# Designing a minibinder for a single-stranded DNA-binding protein

The target is the SSB domain of single-stranded DNA-binding protein 2 from Chlorobaculum tepidum.

Target sequence: INSVIIAGNLTKDPVFRQTNSGGTPVVNFSIACNRRFRDSNHQWQEDVCYVGVVAWNKLAESCRDNLRKSSAVLVDGELQSRTWKAQDGTSRTVVEIKARRIQFLN

Starting minibinder: SNYNLEMHLDDEGRFEFFFGDDPFVVDLGKLSIEEQIEALERIKRRIEEYLSDEEYRQLAAFVAEALQEIIEEIRAQ

Backbone model:
């Protein structure tokens, strides 16, 4: 199994495009996810994770129409890796969530 | 209006998430398929207790649905 459930706020407006081959809708955005925890001294600490999200098809169109910078979302999906060649010829890999379901909180 | 929710789940390692301020940790990698389902169902029921709490109802419903889908995926193996 490969499942991620996360809540967070968009760091920027989502980026919507359509693929060259089939015109398939796709949207990319990043969310900031805050986690609070108590350390061994019983003091509250906070950690922030930034994670990329990709959504396809009708879900991508819904994100385009409903999300802006700072929008709050719940995301259910799976981790996937994406690899490309950078301009300097090196391979780059990023891990992101392929969304199955997104709930808009605003 | 902001929720603390982060959940990572795979079948090779630890399953850990926070629901509000409550951490949940289960090591699914050492469990049989049936034990994994039972553990996830137990967590789902604990999450469902929050459906009566107005502050957490929306989050609880979202997480419970996601957990049910994971359980069904495991059963389909």
């Amino acid at each position: 199994i490969n499942s991620v459930i996360i809540a967070g706020n968009l760091t920027k407006d989502p980026v919507f495009r359509q693929t060259n081959s089939g015109g398939t809708p796709v949207v990319n955005f990043s969310i900031a996810c805050n986690r609070r925890f108590r350390d061994s001294n019983h003091q509250w600490q906070e950690d922030v994770c930034y994670v990329g999200v990709v959504a396809w098809n009708k879900l991508a169109e819904s994100c385009r129409d409903n999300l802006r910078k700072s929008s709050a979302v719940l995301v259910d999906g799976e981790l996937q890796s994406r690899t490309w060649k950078a301009q300097d010829g090196t391979s780059r890999t990023v891990v992101e969530i392929k969304a199955r379901r997104i709930q808009f909180l605003n | 209006s902001n929720y603390n929710l982060e959940m990572h789940l795979d079948d090779e390692g630890r399953f850990e998430f926070f629901f509000g301020d409550d951490p949940f940790v289960v090591d699914l990698g050492k469990l049989s398929i049936e034990e994994q389902i039972e553990a996830l169902e137990r967590i789902k029921r604990r999450i469902e207790e929050y459906l009566s709490d107005e502050e957490y109802r929306q989050l609880a419903a979202f997480v419970a649905e996601a957990l049910q889908e994971i359980i069904e995926e495991i059963r389909a193996q």

All structures and binding effects here are computed rather than measured, so they may be mistaken.

## L59M

Problem: Is L59M, in the binder's second helix, a gain-of-affinity swap?

Solution: Yes, predicted affinity improves, and this variant becomes the current lead. Both leucine and methionine rest against target L74, while binder H8 gains a hydrogen bond to target N2. The more flexible methionine may fit this hydrophobic spot better.

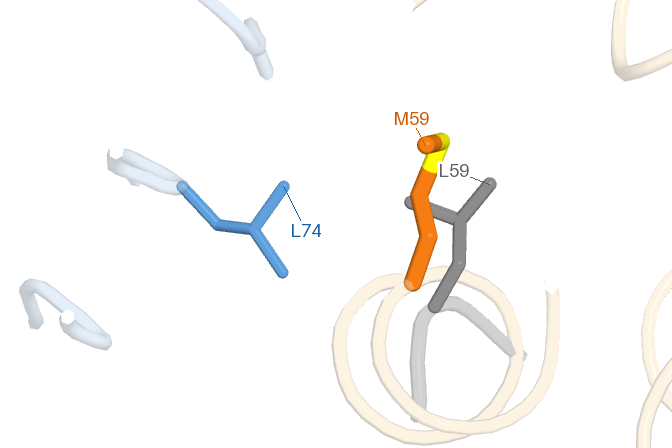
L59M beside target L74, with the old side chain gray, the new one orange and the target's residues blue. Only one of the repeated predictions is pictured each time, with dashes for its possible hydrogen bonds; the text goes by what most predictions agree on, which may be fewer bonds.

## L5V, E6V and P23Q

Problem: Does the L5V, E6V, P23Q variant retain, exceed or fall short of the current lead's binding?

Solution: Its predicted binding far exceeds the lead's, and all three swaps carry forward. In the first strand, V5 keeps the backbone hydrogen bond to target A7 and trades packing against target I5 for L74. V6 shifts from target I6 to R35. In the third strand, Q23 meets target R38 and bonds to its backbone, where proline had no lasting contact. Valine's preference for strands and the new bond could both help, but their effects cannot be separated.

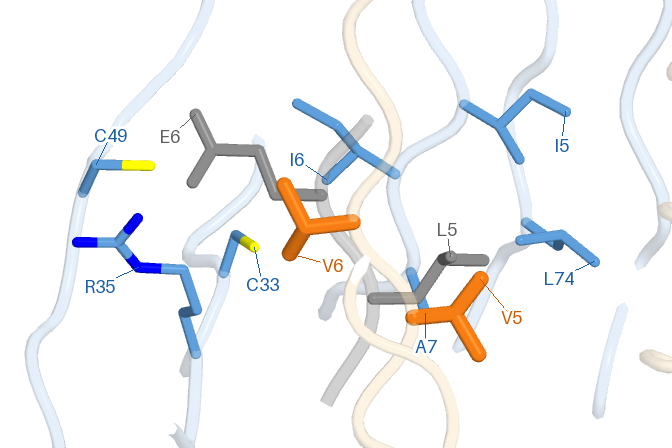
L5V and E6V with target I5, I6, A7, R35 and L74.

## V5I and V63M

Problem: Predict the consequence of V5I with V63M for target engagement.

Solution: Engagement is predicted to be much weaker. Binder I5 keeps its backbone bond but no longer nestles against target A7 and L74. In the second helix, position 63 still touches target I5, while E65 loses its salt bridge to target R101. The larger side chains may crowd the interface.

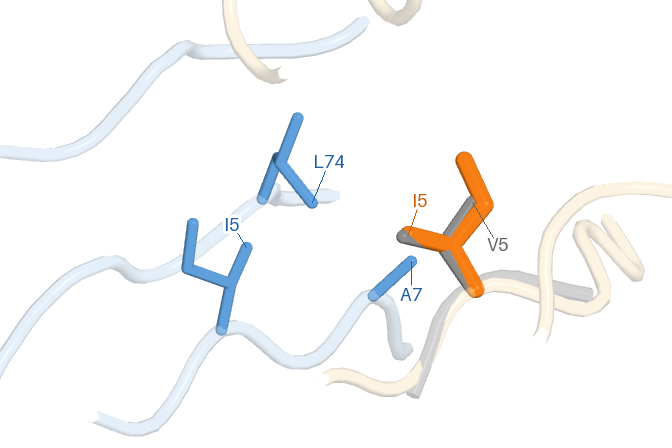
V5I with target I5, A7 and L74.

## F18R

Problem: Is the F18R variant likely to gain or lose affinity?

Solution: It is expected to lose a great deal. F18, in the second strand, lies against target R35 and F37. Arginine gives up F37 and puts a positive charge beside R35, so lost aromatic packing and repulsion are plausible causes.

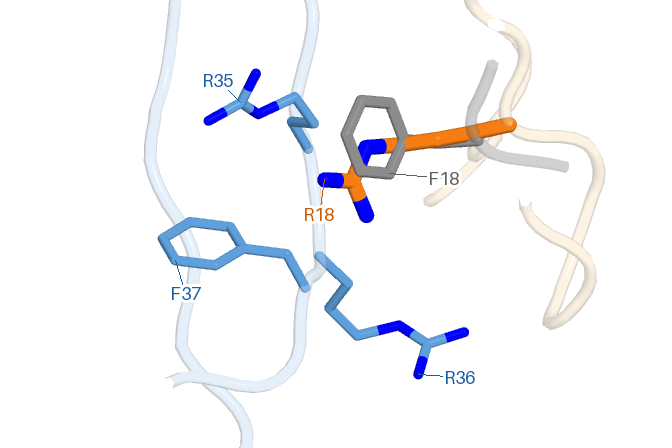
F18R with target R35, R36 and F37.

## F18D, Q58T and I70W

Problem: Should the F18D, Q58T, I70W variant be considered a downgrade?

Solution: Yes, a large predicted downgrade, with no reliable placement on the target. Aspartate removes the ring that met target R35 and F37, threonine alters the contact with target Q103, and tryptophan adds bulk where I70 only grazed target I1 and S3. Any of these could be responsible.

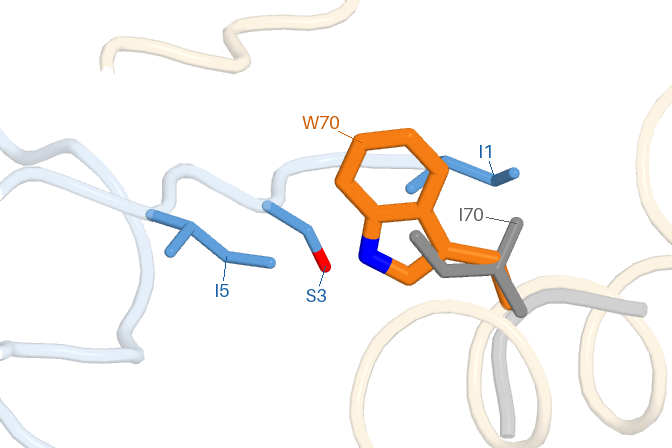
I70W with target I1, S3 and I5.

## F18Y and Q58R

Problem: At a best estimate, does F18Y with Q58R strengthen, weaken or preserve binding?

Solution: The pair strengthens predicted binding, making this the current lead. Y18 preserves the aromatic packing against target R35 and F37. In the second helix, R58 still touches target Q103 and adds hydrogen bonds to it and to the backbone of target F104. This variant alone cannot show which swap matters.

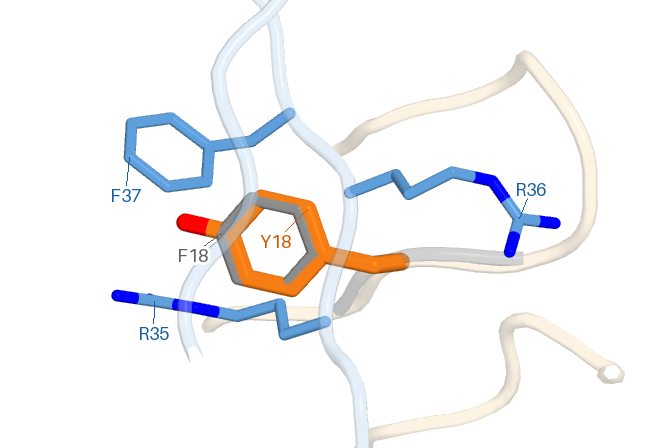
F18Y with target R35, R36 and F37.

## M7V

Problem: Does M7V bring a gain in affinity?

Solution: No, predicted affinity drops sharply, and the binder's position becomes uncertain. M7, in the first strand, covers target S3 and I5 and pairs with the backbone of I5. Valine suits strands but may be too short to fill this space.

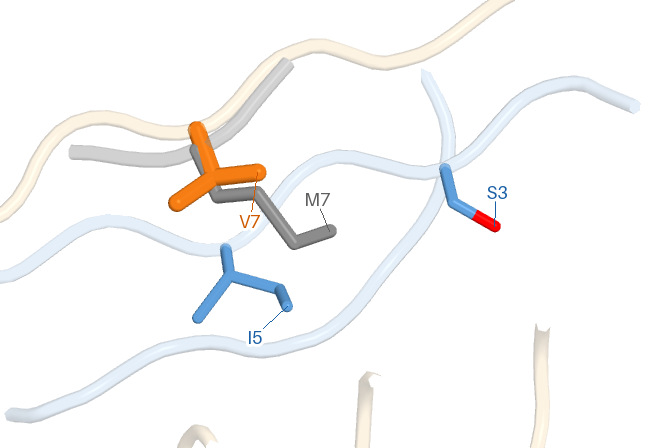
M7V with target S3 and I5.

## Q23W

Problem: Determine whether Q23W retains, exceeds or falls short of the current lead's binding.

Solution: It falls far short in the prediction. Glutamine lies along target R38 and hydrogen-bonds to its backbone, whereas tryptophan finds no stable contact. Proline made none either, suggesting that this site suits a slender polar side chain.

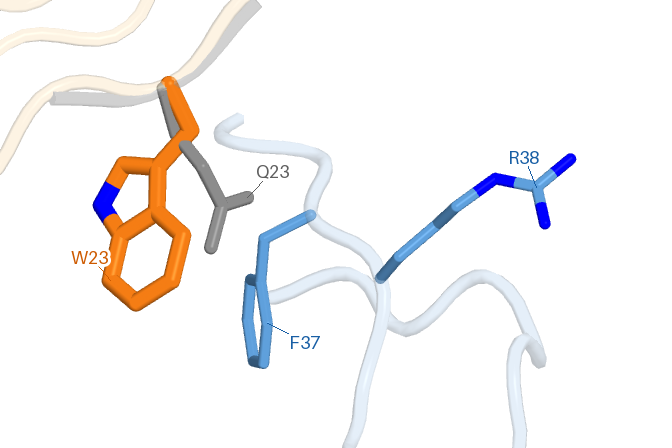
Q23W with target F37 and R38.

## R58Q

Problem: What does the reversion R58Q do to target engagement?

Solution: Predicted engagement hardly changes, and the current lead keeps R58. Glutamine loses the hydrogen bonds to target Q103 and F104 but rests against Q103 and L105. Those bonds appear dispensable, which points to F18Y as the main source of the earlier gain.

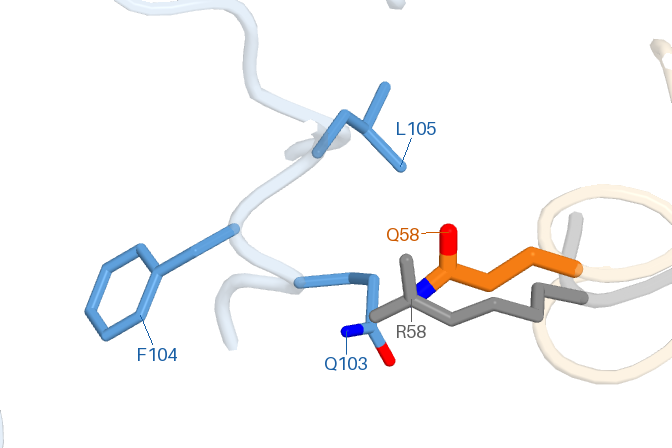
R58Q with target Q103, F104 and L105.

## N4Y, M7V and D10W

Problem: Assess whether the N4Y, M7V, D10W variant gains or loses affinity.

Solution: A heavy loss is expected, and no dependable bound structure emerges. The binder's loop residue N4 had bonded to the backbone of target R36, while D10 only brushed target I1. M7V was very damaging alone, so the other swaps cannot be judged.

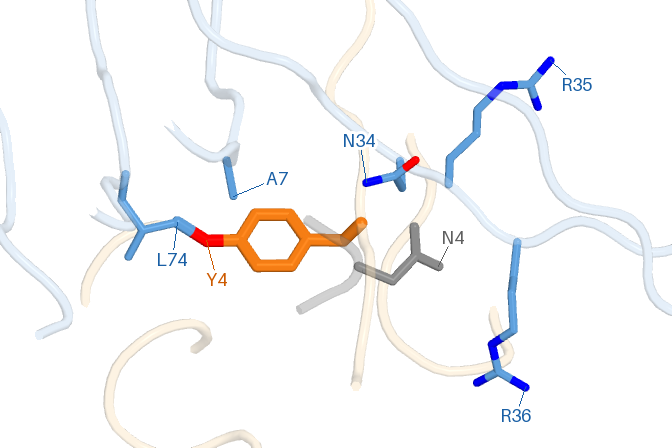
N4Y with target A7, N34, R35, R36 and L74.

## R58E

Problem: Would R58E count as a downgrade from the current lead?

Solution: No, it is predicted to be a lateral move, and the lead stands. Glutamate loses the bond to target F104 but still touches and hydrogen-bonds to target Q103. Charge seems to matter little beside this neutral partner.

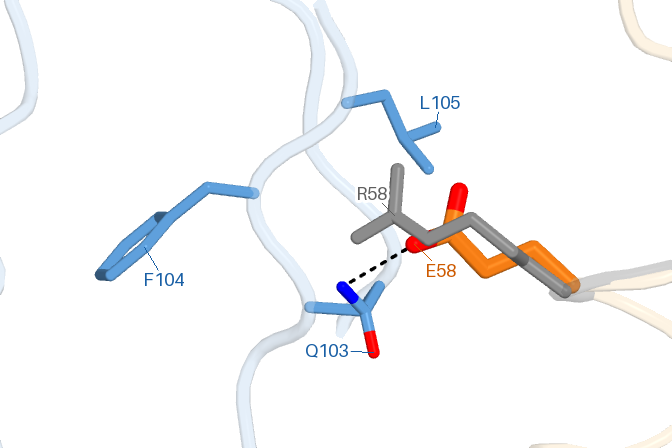
R58E with target Q103, F104 and L105.

## V6M, D11W and D21Y

Problem: Do V6M, D11W and D21Y together strengthen, weaken or preserve binding?

Solution: They greatly weaken modelled binding. M6 keeps target R35 and adds I6, but two binder loops loosen: W11 loses the backbone bond to target I1, and Y21 only skims target W44, where aspartate had packed. These losses may outweigh the added contact.

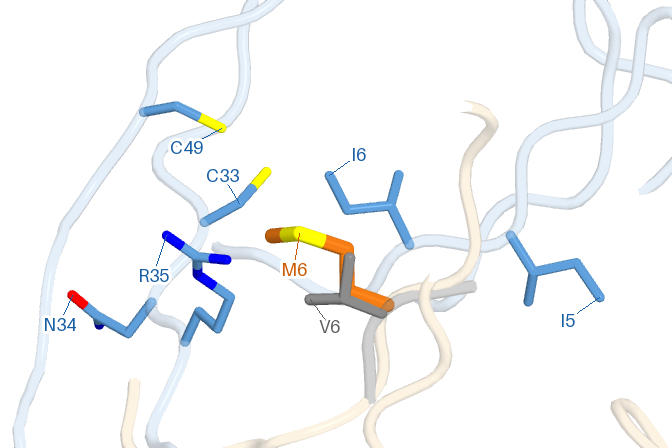
V6M with target I5, I6, C33, N34 and R35.

## H8T and R58E

Problem: Is H8T with R58E a gain-of-affinity combination?

Solution: No, computed affinity is about the same, and neither swap is kept. In the first strand, T8 touches target I1 instead of V4 and L79, while E58 again bonds to target Q103. Binder D11 loses its backbone bond to target I1, but a new one between binder L9 and target N2 may compensate.

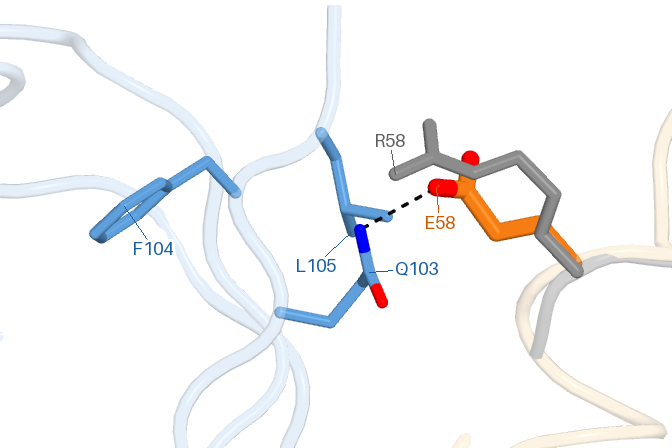
R58E in this variant, with target Q103, F104 and L105.

## D11W and R58N

Problem: Does the D11W, R58N variant match, exceed or fall short of the current lead?

Solution: Its predicted binding falls far short. W11 keeps the backbone bond to target I1 this time and touches target N2. N58 retains only a backbone hydrogen bond to target Q103, and binder Y3, V5 and H8 each lose some packing. Position 58 has tolerated other swaps, so suspicion falls on D11W, though its own contacts do not explain the drop.

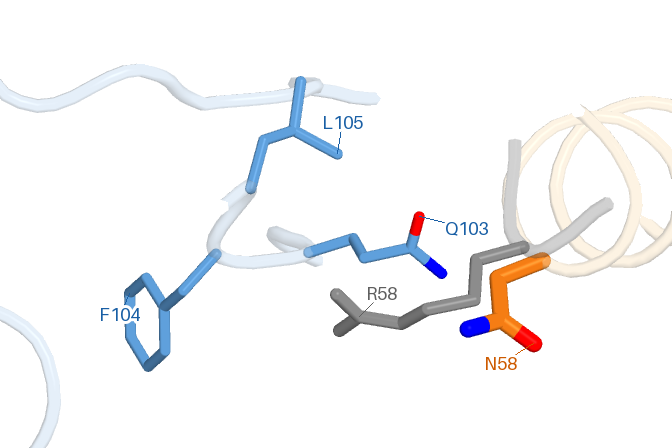
R58N with target Q103, F104 and L105.

## L9F and Y18V

Problem: Predict how L9F with Y18V affects target engagement.

Solution: Weaker engagement is predicted. F9, in the first strand, loses leucine's backbone bond to target S3 and scarcely reaches target I1. V18 keeps target R35 but loses F37. Poorer strand pairing and the missing ring could both contribute.

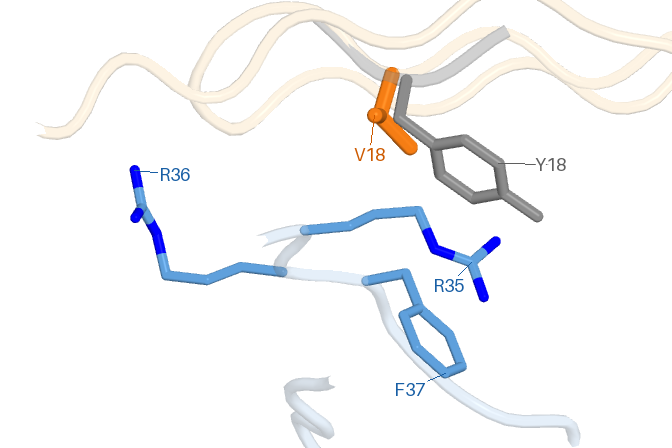
Y18V with target R35, R36 and F37.

## V63M and E65Y

Problem: Is affinity likely to rise or fall with V63M and E65Y?

Solution: It is expected to fall steeply. M63 still meets target I5, while Y65 replaces the salt bridge to target R101 with packing alone. Both variants containing V63M lose this bridge, hinting that it matters, but neither isolates the cause.

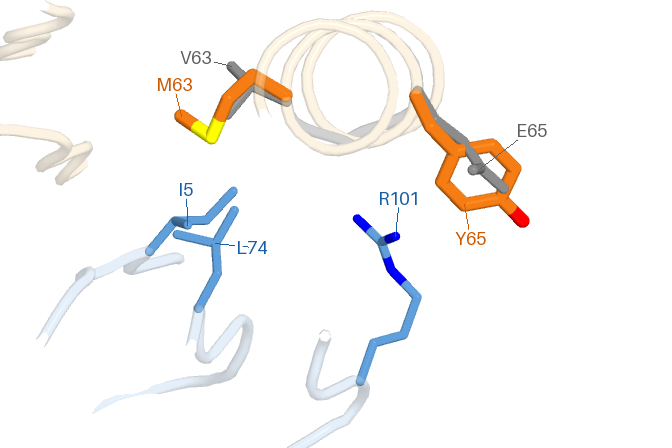
V63M and E65Y with target I5, L74 and R101.

## L9H and D11M

Problem: Should L9H with D11M be considered a downgrade?

Solution: Yes, a severe one is predicted. H9 loses the backbone bond to target S3 and most contact with target I1, while M11 loses the backbone bond to that same I1. Together, the swaps may fray this end of the strand pairing.

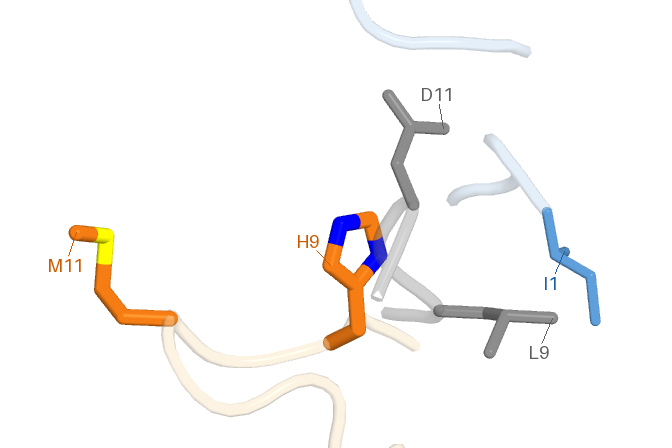
L9H and D11M near target I1, with the old binder overlaid on the new pose.

## What this target wants from a binder

The best design carries L5V, E6V, F18Y, P23Q, Q58R and L59M. It is predicted to bind far better than the start, with a confidently modelled interface.

Final sequence: SNYNVVMHLDDEGRFEFYFGDDQFVVDLGKLSIEEQIEALERIKRRIEEYLSDEEYRRMAAFVAEALQEIIEEIRAQ

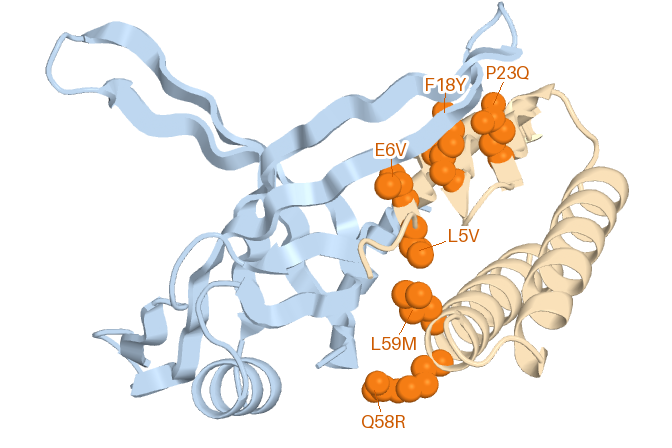
The final complex, with the target pale blue, the binder pale orange and the changed side chains as orange spheres.

The predictions favor a binder strand and loop that pair backbone to backbone with the target: binder V5, M7, L9 and D11 meet target A7, I5, S3 and I1, respectively. A long hydrophobic side chain at 7 has the clearest support. Evidence for compact valines at 5 and 6, leucine at 9 and aspartate at 11 comes only from combined swaps.

Nearby, they favor an aromatic ring at binder position 18, probably tyrosine, against target R35 and F37, and glutamine at 23 to reach the backbone of target R38. Along the second helix, the favored design places hydrophobic M59, F62 and V63 over target L74 and I5, with acidic E65 opposite target R101. Binder position 58 accepts arginine, glutamine or glutamate about equally.

The predictions argue against valine at 7, charge at 18 and tryptophan at 23. Less directly, they also discourage large hydrophobic residues at 11 and methionine at 63.